# Shaping a nanobody against a Bacillaceae HSP20 protein

An exposed protein strand poses a mixed chemical problem: its backbone needs hydrogen-bond partners, its nonpolar side chains need cover, and nearby charges resist losing their water. The target here, an HSP20 family protein from Bacillaceae, presents such a mixture across a patch of strands and loops. All the structures and binding effects described are computed, and none has been measured.

Target sequence: MYYDSDHQFGSQRTSTVKHRNHQQKAVRTPRIDFVETENQYYIRLSIPGVKKENLEININQEGNLEIKGKVITILPENTKNIIFQEIYQGPFHRLIKIPNSIDKQSVQFSYNSGILEVSINKG

Starting nanobody: QLQLVESGGGLVQAGGSMRLSCAASRNPLTGVYGWHRQAPGKQRELVAKIWWSETNYADSVKGRFTISRDNTKNTVYLQMNSLKVEDTAVYYCAARPANTKEYYWGQGTQVTVSS

Predicted structure:
Amino acid sequence: MYYDSDHQFGSQRTSTVKHRNHQQKAVRTPRIDFVETENQYYIRLSIPGVKKENLEININQEGNLEIKGKVITILPENTKNIIFQEIYQGPFHRLIKIPNSIDKQSVQFSYNSGILEVSINKG
Amino acid sequence: QLQLVESGGGLVQAGGSMRLSCAASRNPLTGVYGWHRQAPGKQRELVAKIWWSETNYADSVKGRFTISRDNTKNTVYLQMNSLKVEDTAVYYCAARPANTKEYYWGQGTQVTVSS
């Protein structure tokens, strides 16, 4: 059982579909819209509640767009009881593979109303 | 751990131009990157910063200095034009990555403007 040599070659398919429900601090994967125009890639990400200082945007060495950070909820100072707290707080991460070459200097981004918008010119 | 290495300093005549470079060991696009300077006998002061697409400049350098960033090289630049003797200082690159309150500093590069 515990000497399964097939596991050494690392199929990650053995994770349960709902393992985030068993991990109290699972990292959220923001939902996205990914659009291609004639000259650009345009991506919208739903990340409500994040402050700009907690939002990190990178282009990795493979030219993929990486979005990560954390949502921090600040409750009233004199909170007595938390009766419900269903709004996500905690870390988030999304890696977005871009199918073709890009002009990395062209990256523009803005955050408004819980939506991060990213535009990138084609290479 | 973020590491910052400045280059490009040296001696230049008044009216001249110089470009400083700050190579970062990693470059999150959304971090705060900036240049500070410290002249002899004075406190370190902010010269220019870039955060997201926003730039901010000290009044003494507006119109003469330009901060920019090369996202492919993890490098931030300070283009300094129309240099004055008063610009003589040690220039430091500074950064505050996203998701942290800690500032990181380079070791500094000397800029000397002669009359």
């Amino acid at each position: 059982m515990y000497y399964d040599s097939d596991h050494q070659f690392g199929s990650q398919r053995t994770s349960t579909v709902k393992h985030r429900n068993h991990q109290q601090k699972a990292v959220r994967t923001p939902r996205i819209d990914f659009v291609e125009t004639e000259n650009q890639y345009y991506i919208r990400l739903s990340i409500p509640g994040v402050k700009k200082e907690n939002l990190e945007i990178n282009i990795n060495q493979e030219g993929n767009l990486e979005i990560k950070g954390k949502v921090i909820t600040i409750l009233p100072e004199n909170t007595k009881n938390i009766i419900f707290q269903e709004i996500y707080q905690g870390p988030f991460h999304r890696l977005i593979k871009i199918p073709n070459s890009i002009d990395k200097q062209s990256v523009q981004f803005s955050y408004n109303s819980g939506i991060l918008e990213v535009s990138i010119n084609k290479g | 751990q973020l590491q910052l290495v400045e280059s490009g300093g040296g001696l230049v005549q008044a009216g001249g131009s110089m470009r400083l470079s700050c190579a970062a060991s990693r470059n999150p696009l959304t971090g705060v990157y900036g240049w500070h300077r410290q002249a002899p006998g004075k406190q370190r002061e902010l010269v220019a910063k870039i955060w997201w697409s926003e730039t901010n400049y000290a009044d003494s350098v507006k119109g003469r200095f330009t901060i920019s960033r090369d996202n492919t090289k993890n490098t931030v630049y300070l283009q300094m034009n129309s240099l004055k003797v008063e610009d003589t200082a040690v220039y430091y690159c500074a950064a505050r990555p996203a998701n942290t309150k800690e500032y990181y500093w380079g070791q500094g590069t000397q800029v000397t403007v002669s009359s």

Numbering is sequential along each chain and follows no antibody scheme. The nanobody's binding loops are CDR1, CDR2 and CDR3. Each variant makes replacements in the reference, the best nanobody so far, and these are carried forward only if the variant becomes the new reference.

## 1. What does P28→Y + G31→L + P97→R do?

Binder P28 in CDR1 rests on target E56, while G31 in CDR1 and P97 in CDR3 make no lasting contact. The variant far outperforms the start in silico and becomes the reference. Y28 lies against target N58, R97 forms a salt bridge with target E56, and binder N27 gains a backbone hydrogen bond with target I59. Charge pairing and longer backbone pairing plausibly help, though no single replacement can be credited.

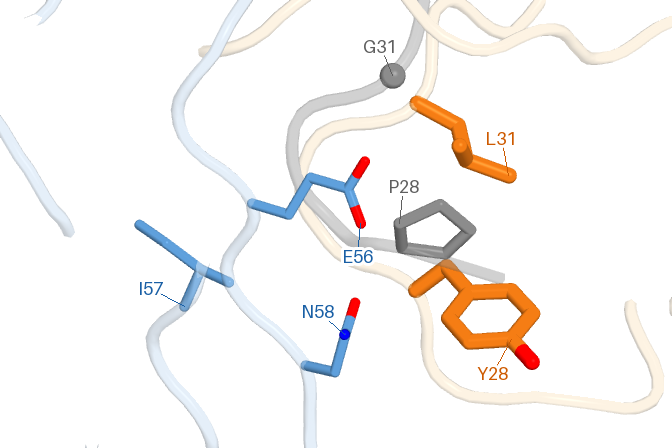
P28→Y and G31→L near target E56, I57 and N58, with old side chains gray, new ones orange and target residues blue. Here and below, any dashes link polar atoms that lie close in one sampled model; the text goes by what most predictions agree on, which may be fewer bonds.

## 2. How does L29→Y fare?

Binder L29 in CDR1 pairs backbones with target I57 and nestles against I57, V107 and F109. The variant is a much poorer predicted binder. Tyrosine keeps those contacts and reaches target N58, I59 and the K104 backbone, but binder N71 and N99 lose hydrogen bonds. The larger ring may unsettle the surrounding fit.

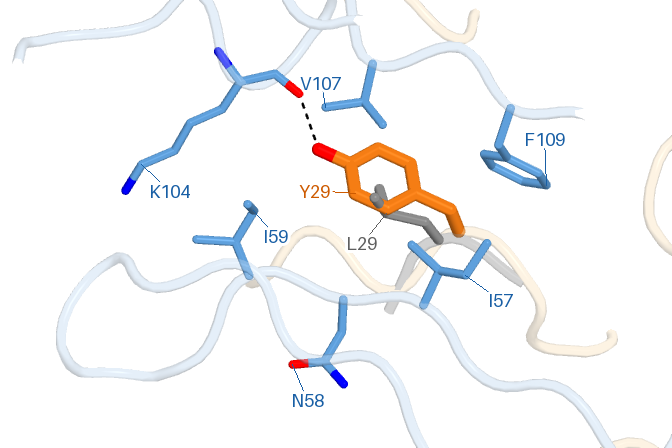
L29→Y among target I57, I59, K104, V107 and F109.

## 3. What follows from N27→D + L29→F + W51→F?

Binder N27 in CDR1 pairs with target I59, L29 covers the nonpolar patch, and W51 in CDR2 touches target K52 and E53. This combination underperforms in silico. D27 adds a salt bridge to target K104 and a hydrogen bond to Q105, F29 spreads onto target N58 and I59, and F51 keeps tryptophan's partners. These gains do not explain the decline.

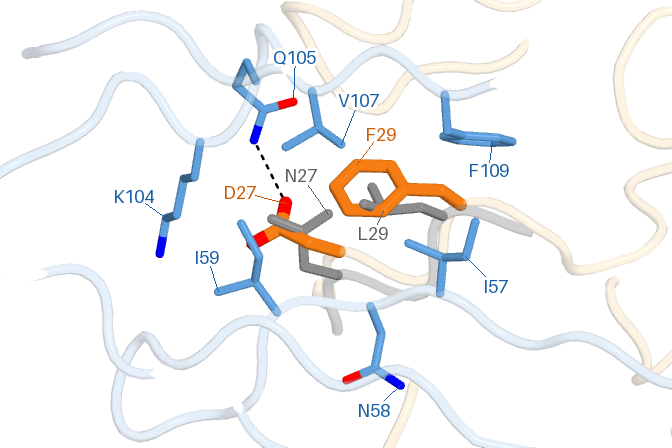
L29→F and N27→D beside target I57, I59, K104, Q105 and F109.

## 4. What is the effect of Y28→N?

Binder Y28 leans on target N58. Replacing it with asparagine is expected to hurt badly. N28 still touches that residue and even hydrogen-bonds to it, while binder N71 loses its bond to target V107. An exposed hydrogen bond probably compensates poorly for a broad ring.

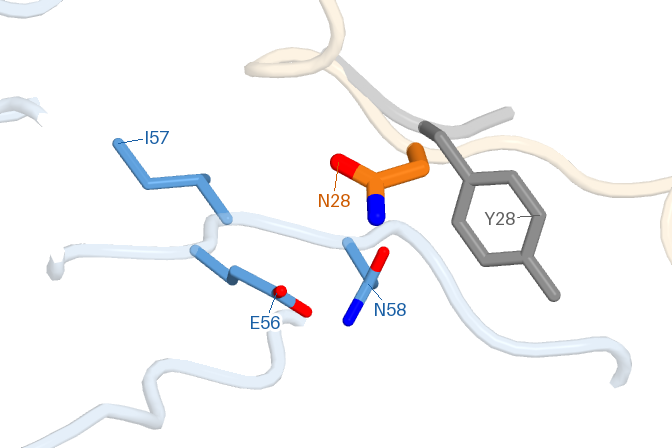
Y28→N next to target E56, I57 and N58.

## 5. How does N27→Q compare?

Binder N27 meets target I59 through packing and backbone pairing. Glutamine falls far below the reference in silico. Its own contacts persist, but binder L29 and N71 lose target V107, and binder W52 loses target Y111. The extra length seems to disturb other contacts without finding a new partner.

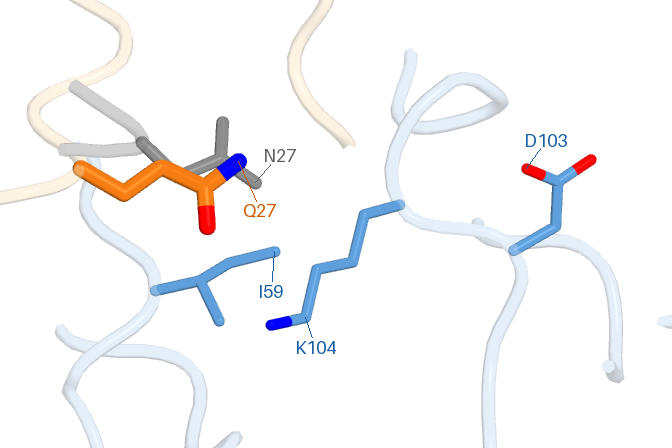
N27→Q near target I59, D103 and K104.

## 6. What happens with W51→F + T100→S + Y103→P?

Binder W51 touches target K52 and E53, whereas T100 and Y103 in CDR3 have no regular target partner. Predicted binding is much poorer. F51 keeps the same neighbors, but binder N99 loses hydrogen bonds to target E53 and N54. Proline might reshape CDR3, although its effect is not isolated.

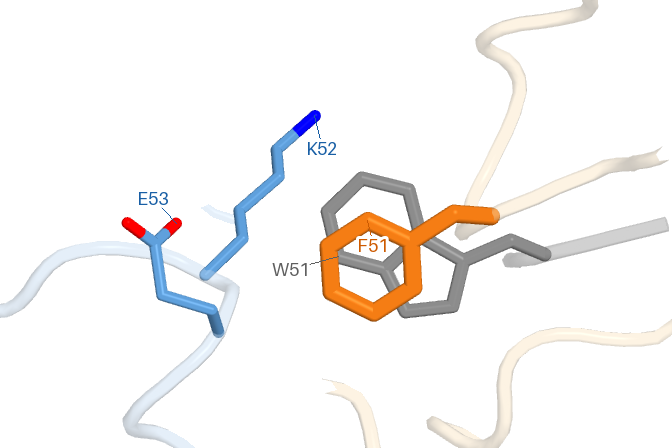
W51→F beside target K52 and E53.

## 7. What does R26→S + L29→A + W52→R do?

Binder R26 in CDR1 touches target Q61, and L29 sits on the nonpolar patch. W52 in CDR2 spans target K52, L55, F109, S110 and Y111. The variant underperforms severely in silico. No reliable bound arrangement emerges, perhaps because so much nonpolar surface disappears at once.

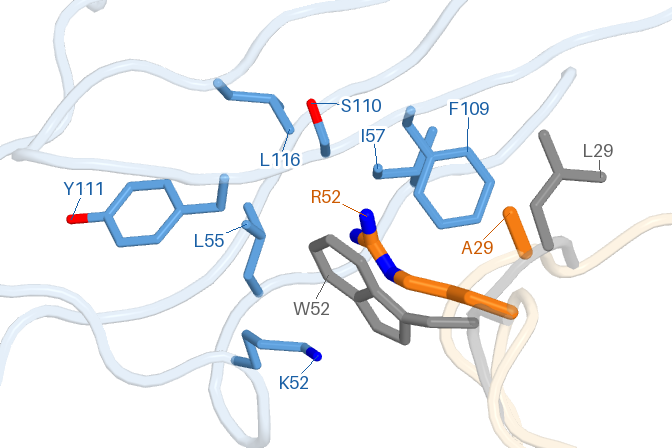
W52→R and L29→A laid onto the earlier design's pose, near target K52, L55, I57, F109 and Y111.

## 8. How does R26→E + T30→K + W52→F fare?

Binder R26 touches target Q61, and W52 covers the surface around target F109. T30 in CDR1 hydrogen-bonds to the target I57 backbone and contacts I57 and F109. Together the replacements are expected to hurt greatly. The nanobody's placement becomes uncertain. Lysine's charge beside nonpolar residues is one possible cause, and a smaller ring at 52 another.

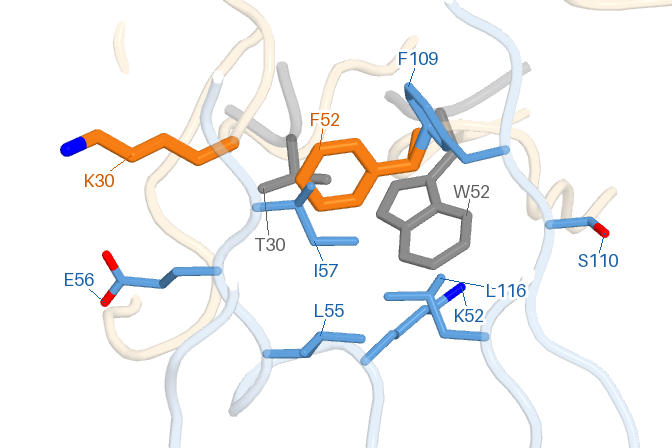
W52→F and T30→K near target K52, L55, I57 and F109.

## 9. What is the effect of N99→D?

Binder N99 in CDR3 hydrogen-bonds to target N54 and the E53 backbone. Aspartate makes a far poorer predicted binder. It trades those bonds for a salt bridge with target K70. Losing the amide donor and bringing a negative charge near target E53 may outweigh that gain.

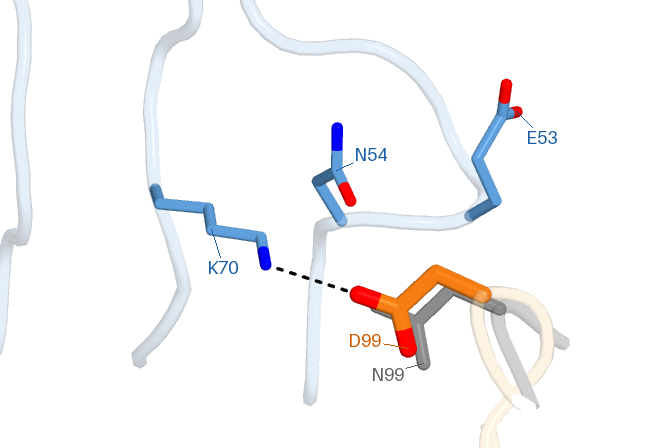
N99→D with target E53, N54 and K70.

## 10. How does L29→V compare?

Binder L29 reaches target I57, V107 and F109. Valine underperforms by a wide margin in silico, and its contacts cannot be assigned with confidence. Being nonpolar is apparently insufficient: a shorter side chain that branches beside the backbone may fail to fill this patch.

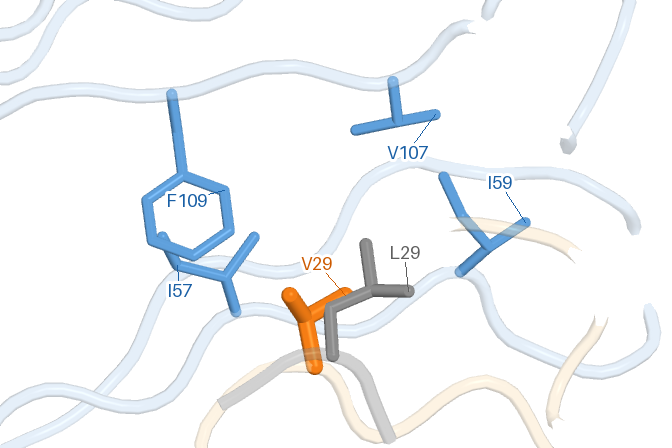
L29→V among target I57, I59, V107 and F109.

## 11. What follows from Y28→E + L29→G + E54→M?

Binder Y28 and L29 lie along target N58 and I57, while E54 in CDR2 forms a salt bridge with target K52. Predicted binding is far poorer, with no dependable model of the complex. Losing the ring, the leucine side chain and the charge pair could each contribute.

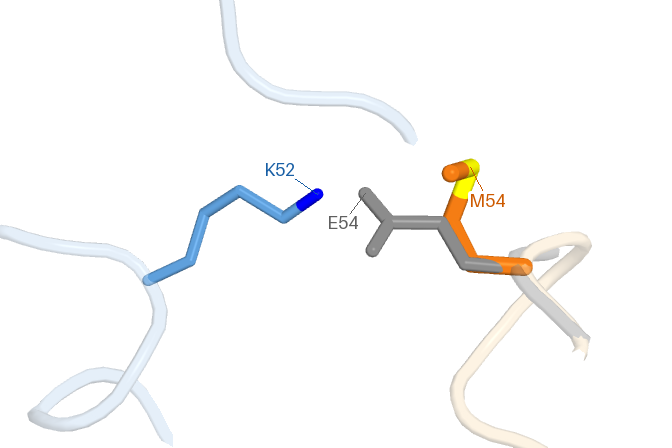
E54→M laid onto the earlier design's pose, beside target K52.

## 12. What happens with A98→Y?

Binder A98 in CDR3 sits against target E53. The replacement is expected to hurt considerably. Tyrosine touches the same residue and no other contact changes, so the contacts leave this result unexplained.

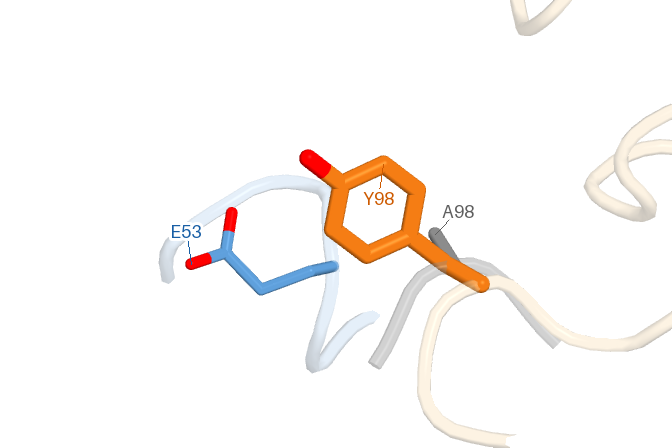
A98→Y beside target E53.

## 13. What does N27→R do?

Binder N27 rests on target I59 and pairs with its backbone. Arginine gives a better predicted binder, which becomes the reference. R27 keeps those contacts, lies against target D103, and hydrogen-bonds to the backbone of target I102, D103 and Q105. Its long side chain, tipped with hydrogen-bond donors, likely reaches loop carbonyls that asparagine and glutamine do not.

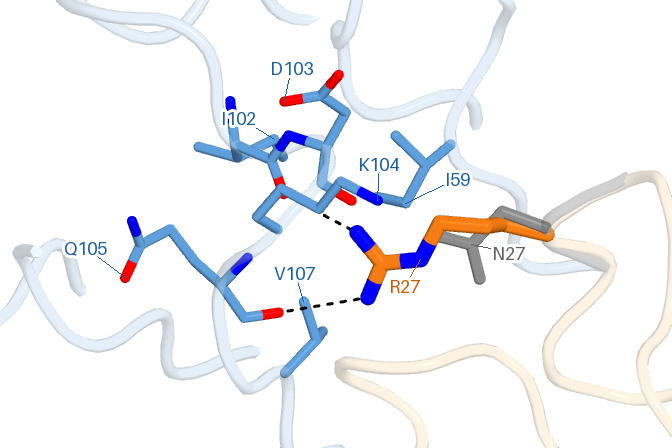
N27→R with target I59, I102, D103 and Q105.

## 14. How does R27→A + L29→D + T30→F fare?

Binder R27 engages the loop around target D103, while L29 and T30 hold target I57 and F109. The variant greatly underperforms in silico and has no trustworthy placement. Lost loop bonds, a charge on the nonpolar patch and crowding at 30 are all plausible causes.

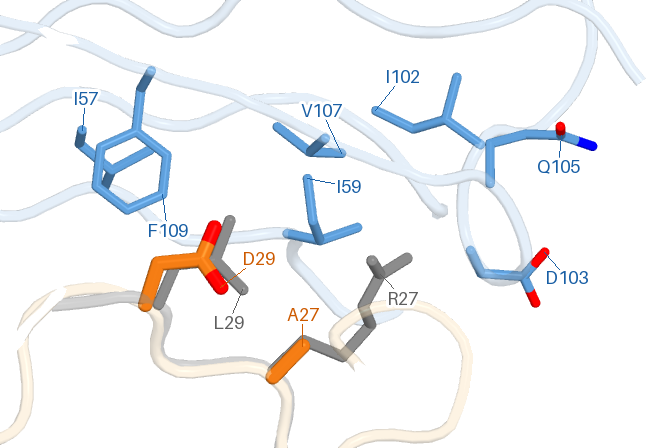
R27→A and L29→D laid onto the earlier design's pose, near target I57, I59, D103 and F109.

## 15. What is the effect of R26→H?

In this reference, binder R26 only grazes target Q61. Predicted binding is essentially unchanged, so arginine stays. Histidine brushes the same residue, and binder T72 loses contact with target K104. Position 26 appears peripheral.

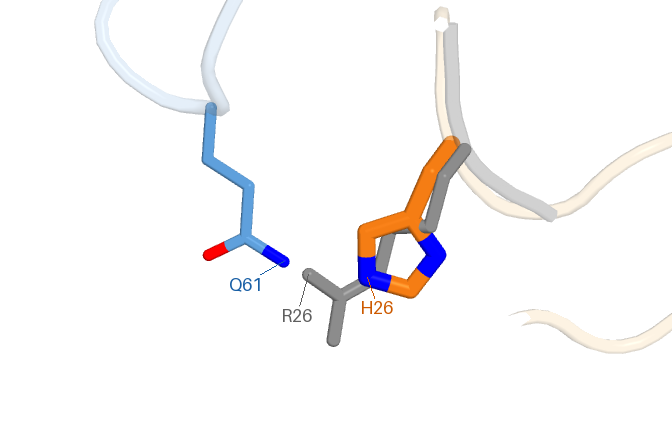
R26→H near target Q61.

## 16. What happens with R27→G + L29→K + T30→R?

Binder R27, L29 and T30 hydrogen-bond along the target strand at I59 and I57. The result is a much poorer predicted binder whose position is unresolved. Glycine cannot reach the target loop, and the new charges probably suit the nonpolar patch badly.

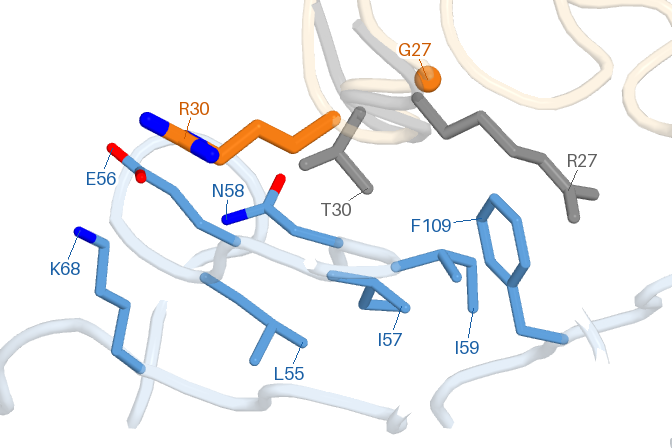
R27→G and T30→R laid onto the earlier design's pose, near target L55, I57, I59 and F109.

## 17. How does R27→F + W51→N + E54→Y compare?

Binder R27 bonds to the target loop, W51 touches target K52 and E53, and binder E54 pairs with that lysine. These replacements are expected to hurt severely. No clear binding geometry remains, possibly because the loop bonds, the ring at 51 and the salt bridge go together.

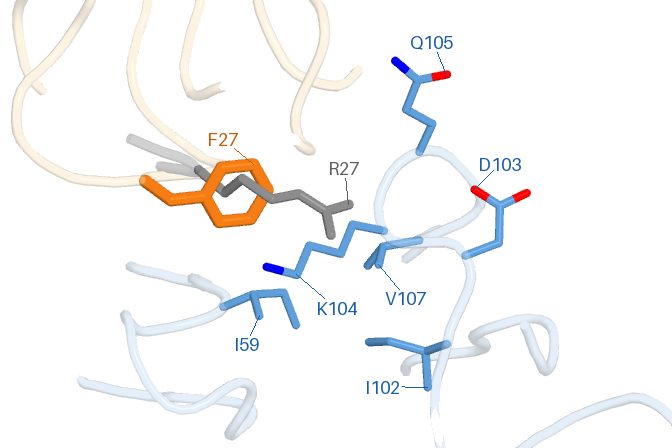
R27→F near target I59, I102, D103 and Q105.

## 18. What follows from R27→L?

Binder R27 links target I59 to the loop around D103. Leucine heavily underperforms in silico. The nanobody shifts, L27 merely skims target N58, and binder L29 loses target V107. This suggests that arginine's polar tip helps hold CDR1 in place.

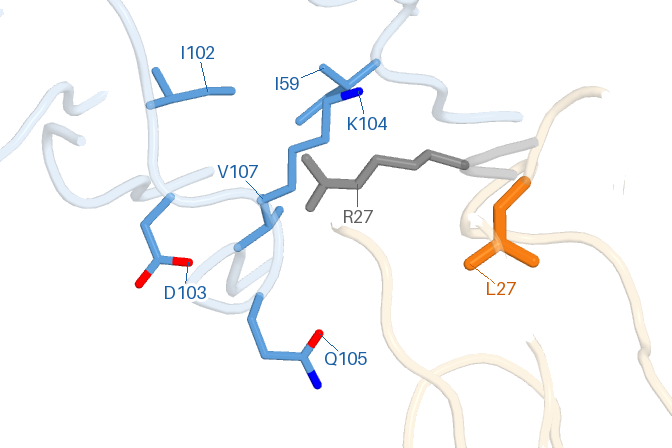
R27→L near target I59, D103, Q105 and V107.

## 19. What does R27→N + T30→S + W51→F do?

Binder R27 holds the target loop, T30 contacts target I57 and F109, and W51 meets target K52 and E53. Predicted binding is far poorer, and the complex cannot be modelled reliably. An earlier reference has a defined pose with N27, so losing threonine's methyl group, shrinking the ring at 51, or both probably add to the damage.

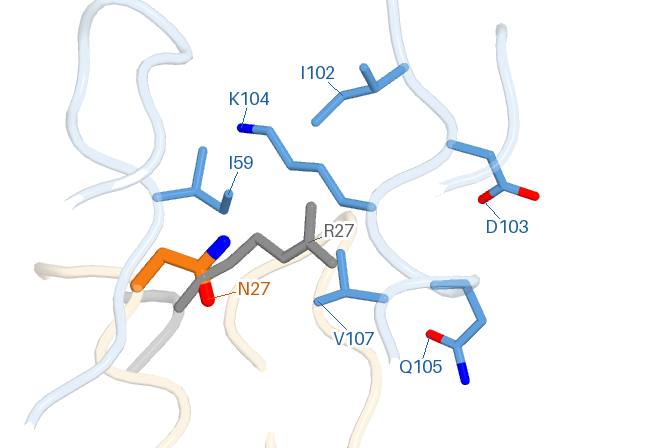
R27→N near target I59, I102, D103 and Q105.

## What does this target want from a binder?

The best design overall is variant 13, carrying N27→R + P28→Y + G31→L + P97→R. It far outperforms the start in silico, and its interface is predicted with confidence.

Final nanobody: QLQLVESGGGLVQAGGSMRLSCAASRRYLTLVYGWHRQAPGKQRELVAKIWWSETNYADSVKGRFTISRDNTKNTVYLQMNSLKVEDTAVYYCAARRANTKEYYWGQGTQVTVSS

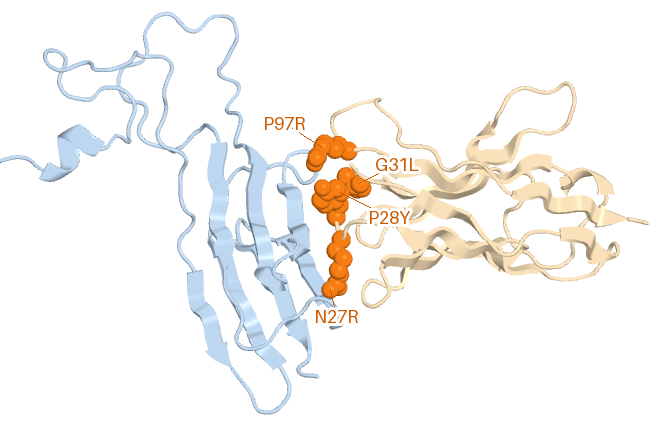
The whole final complex, with the target pale blue, the binder pale orange and side chains that differ from the start as orange spheres.

The predictions favor a CDR1 that pairs with the target backbone at I57 and I59. Single replacements support arginine at binder position 27 to reach the neighboring loop, tyrosine at 28 against target N58, and leucine at 29 on target I57, V107 and F109. In CDR3 they favor small A98 and the neutral amide of N99.

The modelled interface also uses binder T30 for backbone bonding and packing, W51 and W52 for aromatic cover, and E54 and R97 for salt bridges to target K52 and E56, respectively. These positions change only alongside others, so their individual needs are less certain.

The predictions argue against valine or tyrosine at 29, leucine or glutamine at 27, a bulky ring at 98, an acid at 99, and probably any charge at 29 or 30. An added hydrogen bond or salt bridge is not expected to help when it costs the surrounding fit.